# Tuning a nanobody against a Clostridium DUF1659 protein

The target, a DUF1659 domain-containing protein from Clostridium: MEAKKDPKSTSLVIELKSGTNDSGADTFKKKSFSNVKVDAPINNILIVATAIASLLDAPIRNIMLNEVSILSEA

The starting nanobody, numbered sequentially along the chain: QVQLVESGGGLVQAGGSLRLSCAVSGRADSVHAVGWFRQAPGKEREFVAGILRFGGATYVADSAKGRFTISRDNAKNSVYLQMDSLKPEDTALYYCAASDRLNRRKVRLVGFYSYWGQGTQVTVSS

A model of the two together, with the target as the first chain:
Amino acid sequence: MEAKKDPKSTSLVIELKSGTNDSGADTFKKKSFSNVKVDAPINNILIVATAIASLLDAPIRNIMLNEVSILSEA
Amino acid sequence: QVQLVESGGGLVQAGGSLRLSCAVSGRADSVHAVGWFRQAPGKEREFVAGILRFGGATYVADSAKGRFTISRDNAKNSVYLQMDSLKPEDTALYYCAASDRLNRRKVRLVGFYSYWGQGTQVTVSS
């Protein structure tokens, strides 16, 4: 039996500076954008991420993908 | 923190060329936009060119269009301004600036940039 890994979903996650805490350290929050096509080219994803980040207009720590795959046996 | 060090300025004859370099250090991976600005004596600091971290998008002021080209080398954490067909009115102190925001609409604005270099002098003689 051979195991399979099939992509199910991809979401774009942008990690933004949300403020500072009482100790003066930066705080961050994540904004998730679902329904990214599982086979979307990374360059296209970055173009979309740039457009979204322009609207958010906050310091960005990370631009990430959250990928989920189904494991099964054929 | 991000540190920026400009180099490549100097004295050049009108019609000549210079290449400015901006070395980005510290938390360079947090830099999402780099811009070049210039300030002549008695004038306000003005946008020259800018580049975003992703997609290779570049922006050039109308006064420099067709003469200046901005580029980046990610391996060297450096941004370059190639200045061709220089004119005496290009004489200014040139600053490199960086932002940890990714905003295409604000790339031309001085206030968008949080980190600034010390500047490199460009003098174009006629």
């Amino acid at each position: 039996m051979e195991a399979k890994k099939d992509p199910k979903s991809t979401s774009l996650v942008i990690e933004l500076k949300s403020g500072t805490n009482d100790s003066g350290a930066d705080t961050f929050k994540k904004k998730s954008f679902s329904n990214v096509k599982v086979d979307a080219p990374i360059n296209n994803i970055l173009i979309v991420a740039t457009a979204i980040a322009s609207l958010l207009d906050a310091p960005i720590r990370n631009i990430m993908l959250n990928e989920v795959s189904i494991l099964s046996e054929a | 923190q991000v540190q920026l060090v400009e180099s490549g300025g100097g004295l050049v004859q009108a019609g000549g060329s210079l290449r400015l370099s901006c070395a980005v250090s510290g938390r360079a991976d947090s830099v999402h936009a780099v811009g070049w600005f210039r300030q002549a004596p008695g004038k306000e600091r003005e946008f020259v060119a800018g580049i975003l971290r992703f997609g290779g998008a570049t922006y050039v002021a109308d006064s420099a269009k067709g003469r200046f080209t901005i580029s980046r080398d990610n391996a060297k954490n450096s941004v370059y301004l190639q200045m061709d067909s220089l004119k005496p009115e290009d004489t200014a102190l040139y600053y490199c600036a960086a932002s940890d925001r990714l905003n295409r609409r604000k790339v031309r604005l001085v206030g968008f940039y949080s980190y600034w270099g010390q500047g490199t002098q460009v003098t174009v003689s006629s």

All structures and binding effects here were predicted by computer rather than measured.

## 1. Position 103

Changing N to L at position 103, in the binder's CDR3, was predicted to be detrimental to binding relative to the starting design. The mutation exchanged a polar amide for a hydrophobic branch, but neither design could be placed reliably on the target, so no contact explained the loss. The starting design remained the parent.

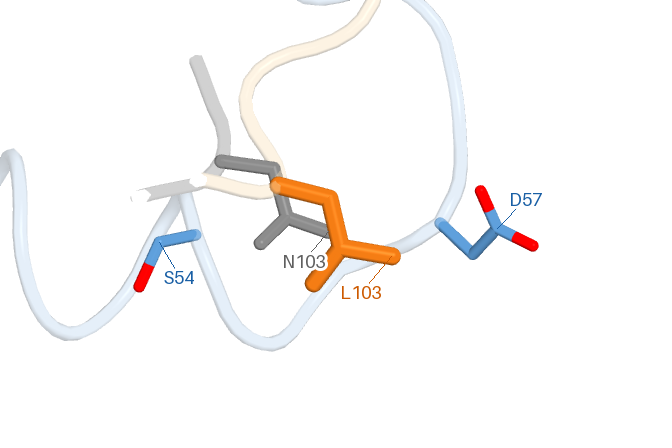
N to L at position 103 beside target S54 and D57, with the old side chain gray, the new one orange and target residues blue. In every panel, a dashed line is a polar contact in that particular model; the description keeps to bonds found in a majority of the models.

## 2. Positions 54 and 101

With F to H at position 54 in CDR2 and R to Y at position 101 in CDR3, the predicted strength of binding shrank. The binding geometry was again uncertain before and after, and neither mutation could be singled out. Both were dropped.

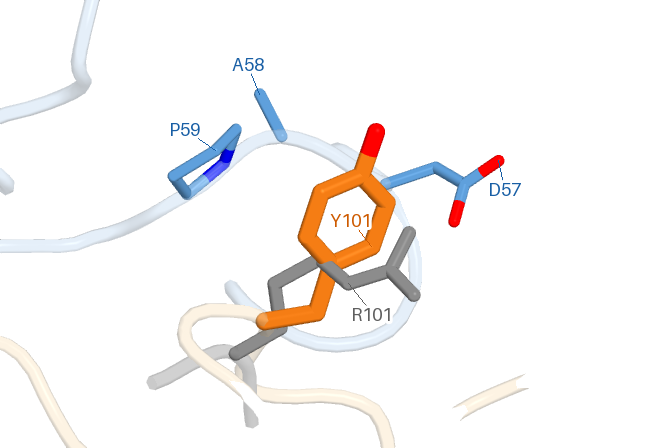
R to Y at position 101, with target D57, A58 and P59.

## 3. Position 32

The binder bearing H to K at position 32, in CDR1, was predicted to stick to the target better than the parent. A credible pose emerged, in which K32 lay against target I60 and hydrogen-bonded to its backbone. Lysine's long, flexible chain may have reached a backbone carbonyl that histidine could not. This variant became the parent.

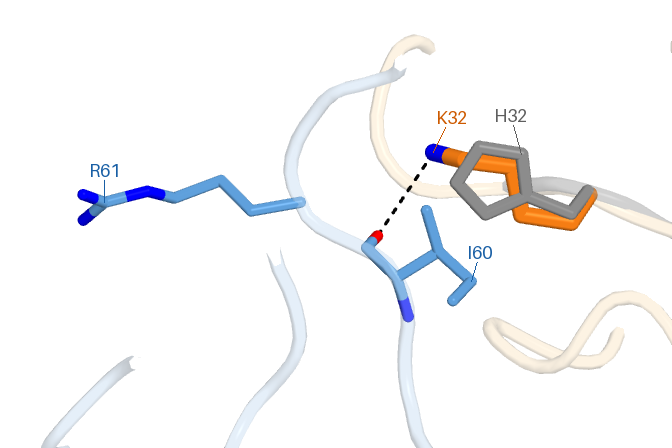
H to K at position 32, with target I60 and R61.

## 4. Position 105

Changing R to Y at position 105, in CDR3, left the nanobody a stronger binder in the prediction. R105 had hydrogen-bonded to the backbone of S54, in a target helix, whereas Y105 rested against that residue. Covering the surface with a ring was perhaps worth more than an exposed hydrogen bond competing with water. Y105 was kept.

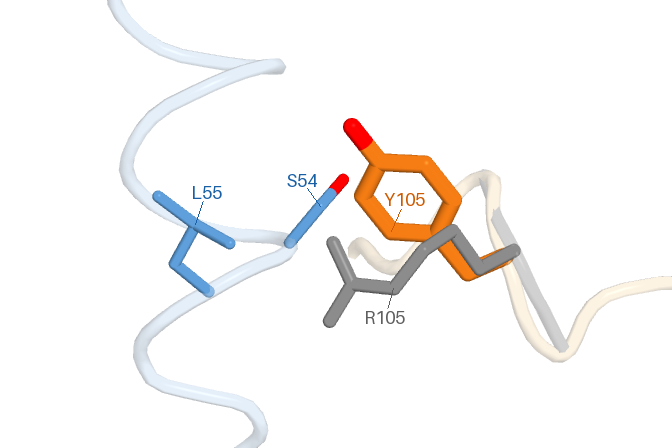
R to Y at position 105, with target S54 and L55.

## 5. Positions 100, 101, 103 and 104

For the CDR3 variant combining D to E at position 100, R to Y at position 101, N to Y at position 103 and R to F at position 104, predicted affinity improved.

The pose shifted. Binder R101 had lain along the target's D57–P59 loop, forming a salt bridge with D57. Y101 instead nestled against target K17, F28, P59 and R61 and hydrogen-bonded to D26. Binder Y103 now covered that loop, keeping the hydrogen bond to D57 that N103 had made but giving up its contacts with target S54. At position 104, a contact with target A51 and a backbone hydrogen bond to S54 gave way to F104 leaning on A53 and S54.

Binder D100 had touched target P59 and paired backbone to backbone with I60, but E100 only grazed I60 and R61. Binder L102 left target T50 and took over that pairing, while K32 moved its hydrogen bond to the backbone of target R61. The aromatic rings plausibly suited these shallow surfaces, though no single mutation could be credited. All four were carried forward.

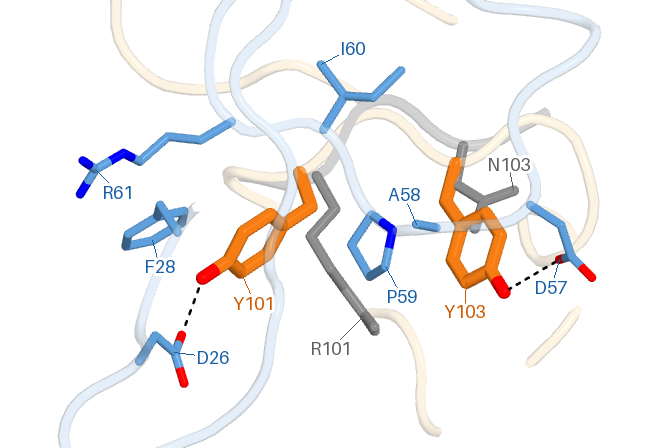
R to Y at position 101 and N to Y at position 103, with the old binder laid onto the new pose, near target D26, F28 and D57–R61.

## 6. Positions 54 and 109

Together, F to L at position 54 and L to R at position 109 were likely beneficial for binding, according to the model. Binder L54 kept the phenylalanine's contacts with target L46 and I63 and added T50, while binder Y101 gained target I60. Position 109, in CDR3, had no lasting contact with either side chain. A better fit of leucine in this hydrophobic patch was a plausible cause, but it was not tested alone. Both mutations were kept.

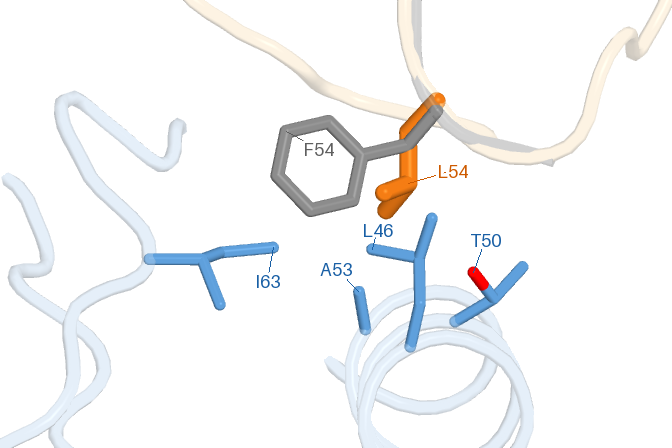
F to L at position 54, with target L46, T50, A53 and I63.

## 7. Positions 103 and 104

For the variant with Y to T at position 103 and F to R at position 104, computed binding strength fell sharply. No dependable pose remained. Threonine was probably too short to cover the target's D57–P59 loop as Y103 had, and arginine put a charge where a ring had met target A53 and S54. Either could have been responsible, and the parent stood.

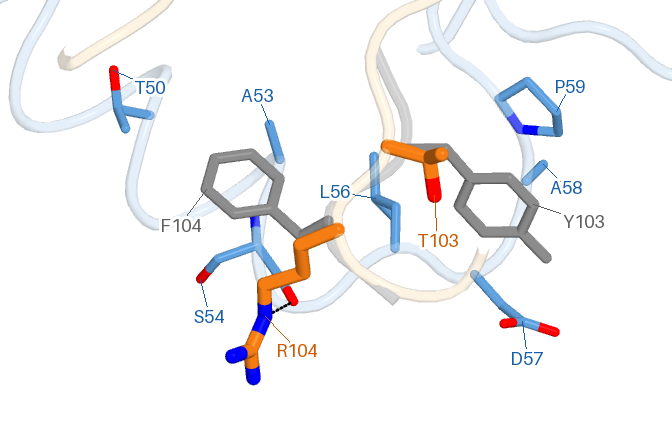
Y to T at position 103 and F to R at position 104, with target A53, S54 and L56–P59.

## 8. Position 103

The binder bearing only Y to K at position 103 was expected to stick far worse than the parent. Lysine could in principle have formed a salt bridge with target D57, yet the model could no longer settle on a complex. This suggested that a complementary charge could not replace a ring that both covered the loop and hydrogen-bonded to it. Y103 stayed.

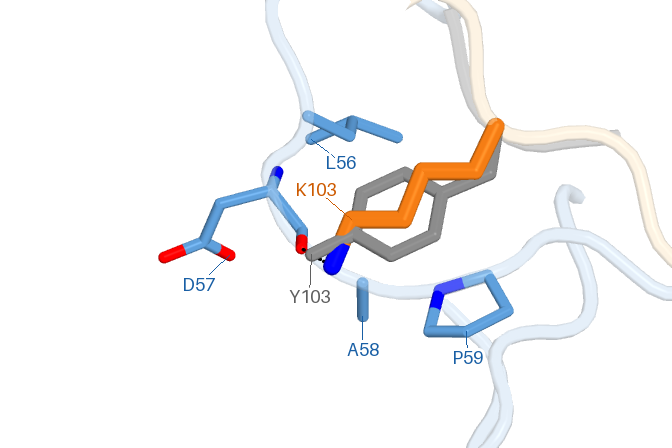
Y to K at position 103, with target L56, D57, A58 and P59.

## 9. Positions 32, 55, 100 and 101

Combining K to E at position 32, G to L at position 55, E to D at position 100 and Y to N at position 101 left a much weaker predicted binder. Its placement became uncertain. Glutamate could not donate the hydrogen bond that K32 had given the backbone of target R61, and asparagine lacked Y101's broad face. Binder G55 and E100 had only brushed the target. The blame could not be divided, and the set was discarded.

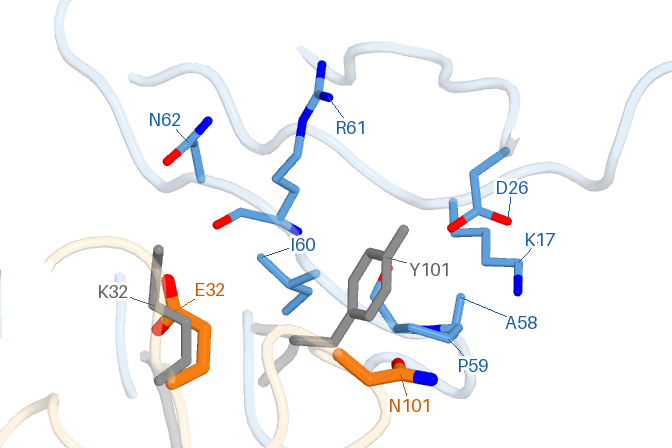
Y to N at position 101 and K to E at position 32, laid onto the parent's pose, with target K17, D26 and A58–N62.

## 10. Positions 54, 102, 103 and 105

With L to E at position 54, L to P at position 102, Y to F at position 103 and Y to T at position 105, predicted affinity was severely compromised. There was no trustworthy pose to inspect, but each mutation was a suspect. E54 brought charge to the hydrophobic patch at target L46 and I63. P102 had no backbone NH to offer target I60. F103 lacked the hydroxyl for bonding to target D57, and T105 lacked the ring that by then lay against that aspartate. None was kept.

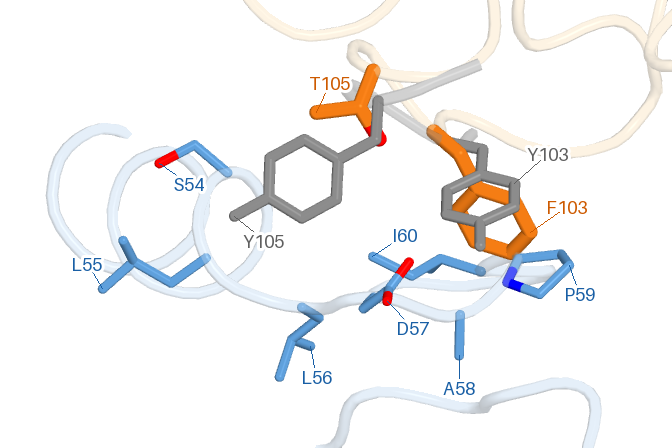
Y to F at position 103 and Y to T at position 105, laid onto the parent's pose, with target S54–I60.

## 11. Positions 101 and 103

Changing Y to I at position 101 and Y to S at position 103 was predicted to be highly detrimental relative to the parent. The variant had no well-defined binding mode. Isoleucine could not hydrogen-bond to target D26, and serine kept a hydroxyl with little reach or surface. Losing rings on both sides of target P59 probably removed too much support. The parent was unchanged.

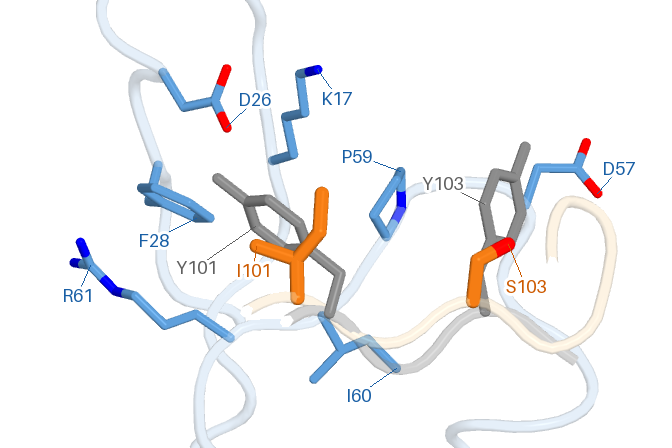
Y to I at position 101 and Y to S at position 103, with target K17, D26, F28, D57 and P59–R61.

## 12. Positions 54 and 105

For the variant with L to Y at position 54 and Y to F at position 105, predicted binding strength persisted at about the parent's level. Binder Y54 still met target L46 and I63 but lost T50, and Y101 lost target I60. Binder F105 kept the contact with D57 and added the target's L55. Both sites seemed tolerant of these rings, although opposing effects could have cancelled. The parent was retained.

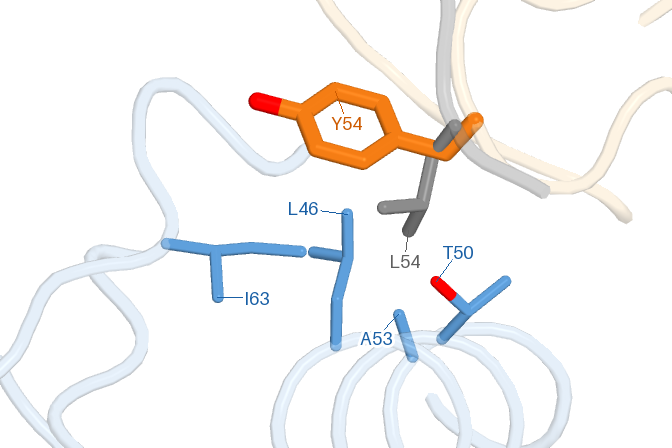
L to Y at position 54, with target L46, T50, A53 and I63.

## 13. Position 114

The binder bearing S to A at position 114, in CDR3, was modelled as sticking about as well as the parent. Neither residue touched the target consistently, so the hydroxyl presumably contributed little. The mutation was not adopted.

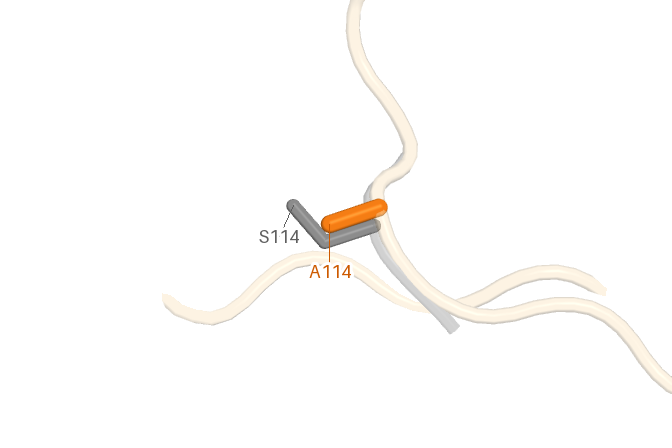
S to A at position 114, with no target residue close enough to be drawn.

## 14. Positions 55 and 102

Changing G to L at position 55 and L to Y at position 102 left the nanobody a stronger predicted binder. In CDR2, G55 had only skimmed target T50, whereas the leucine settled against the target helix at L46, I47 and T50. Binder Y102 preserved both the backbone pairing and the packing with target I60, and F104 gained target T50.

The added hydrophobic contact was an attractive explanation, though the two mutations were not separated. Variant 9 had also carried this leucine, a reminder that a failed combination says little about each member. This variant became the parent.

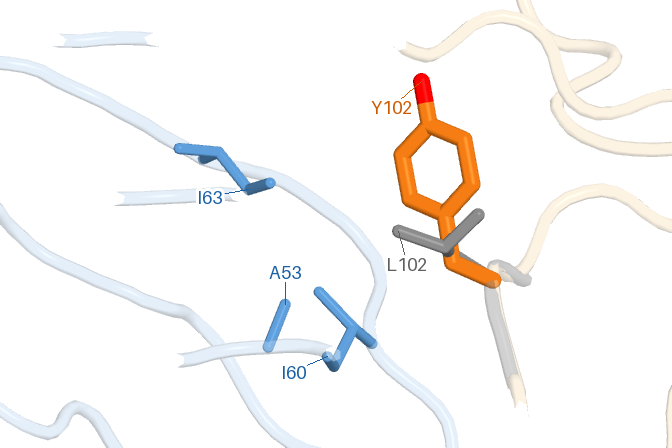
L to Y at position 102, with target A53, I60 and I63.

## 15. Positions 103 and 104

With Y to N at position 103 and F to L at position 104, computed affinity was heavily compromised. N103 still hydrogen-bonded to target D57 but no longer covered the loop, and L104 kept target A53 and S54 but lost T50. The binder's L54 also lost target L46, and its L55 lost T50. New contacts, from Y102 to target I63 and from Y105 to target S54, evidently did not compensate. Both mutations were rejected.

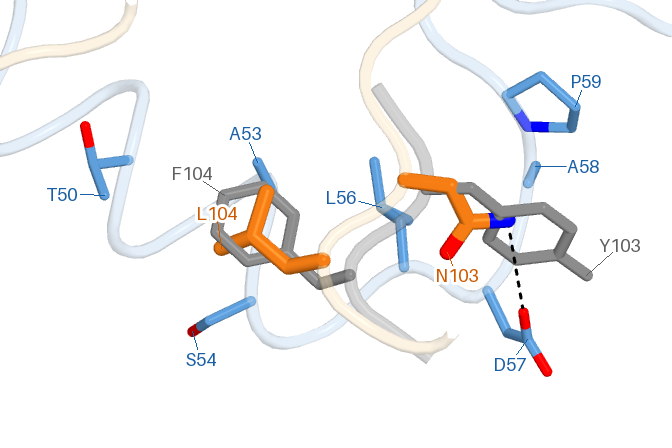
Y to N at position 103 and F to L at position 104, with target T50, A53, S54 and L56–P59.

## 16. Position 103

On its own, Y to N at position 103 was predicted to be detrimental relative to the parent. N103 made only glancing contact with target D57–P59, without the hydrogen bond. Binder Y105 gained target L56 and K106 formed a salt bridge with D57, apparently too little to replace the ring. The loss was milder than in variant 15, implying that F104 also mattered, at least alongside N103. The parent stayed.

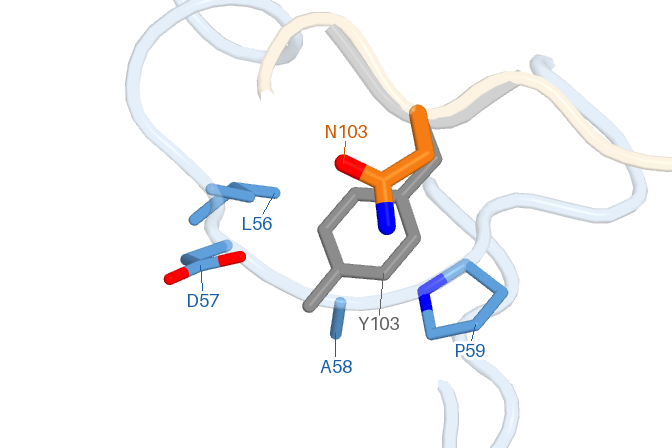
Y to N at position 103, with target L56, D57, A58 and P59.

## What the target favored

The best design was variant 14, with a confidently modelled interface and far better predicted binding than the start: QVQLVESGGGLVQAGGSLRLSCAVSGRADSVKAVGWFRQAPGKEREFVAGILRLLGATYVADSAKGRFTISRDNAKNSVYLQMDSLKPEDTALYYCAASEYYYFYKVRRVGFYSYWGQGTQVTVSS

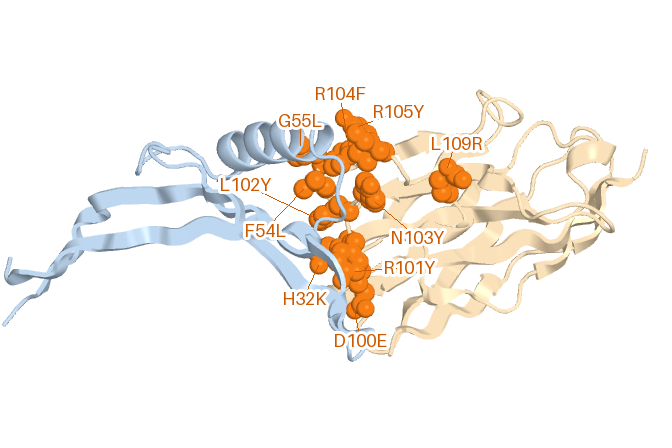
The whole final complex, with the target pale blue, the binder pale orange and side chains that differ from the start as orange spheres.

The predictions favored an aromatic CDR3 spread over the target's D57–I60 loop and the neighboring helix. Binder Y103 had the clearest support, covering D57–P59 while hydrogen-bonding to D57. Y101 similarly combined broad packing around target F28 and P59 with a hydrogen bond to D26. F104 covered the helix at T50, A53 and S54, and position 105 suited a ring beside D57.

The target's backbone offered further anchors: I60 paired with the backbone of binder position 102, whether L or Y, and R61 accepted a hydrogen bond from K32. The hydrophobic patch at target L46, I47 and I63 was well served by leucines at binder positions 54 and 55.

The predictions argued most directly against replacing Y103 with a charged or small polar residue. With less certainty, because these mutations came in combinations, they disfavored removing the rings at 101 and 104, placing proline at 102, and putting acidic side chains at 32 or 54.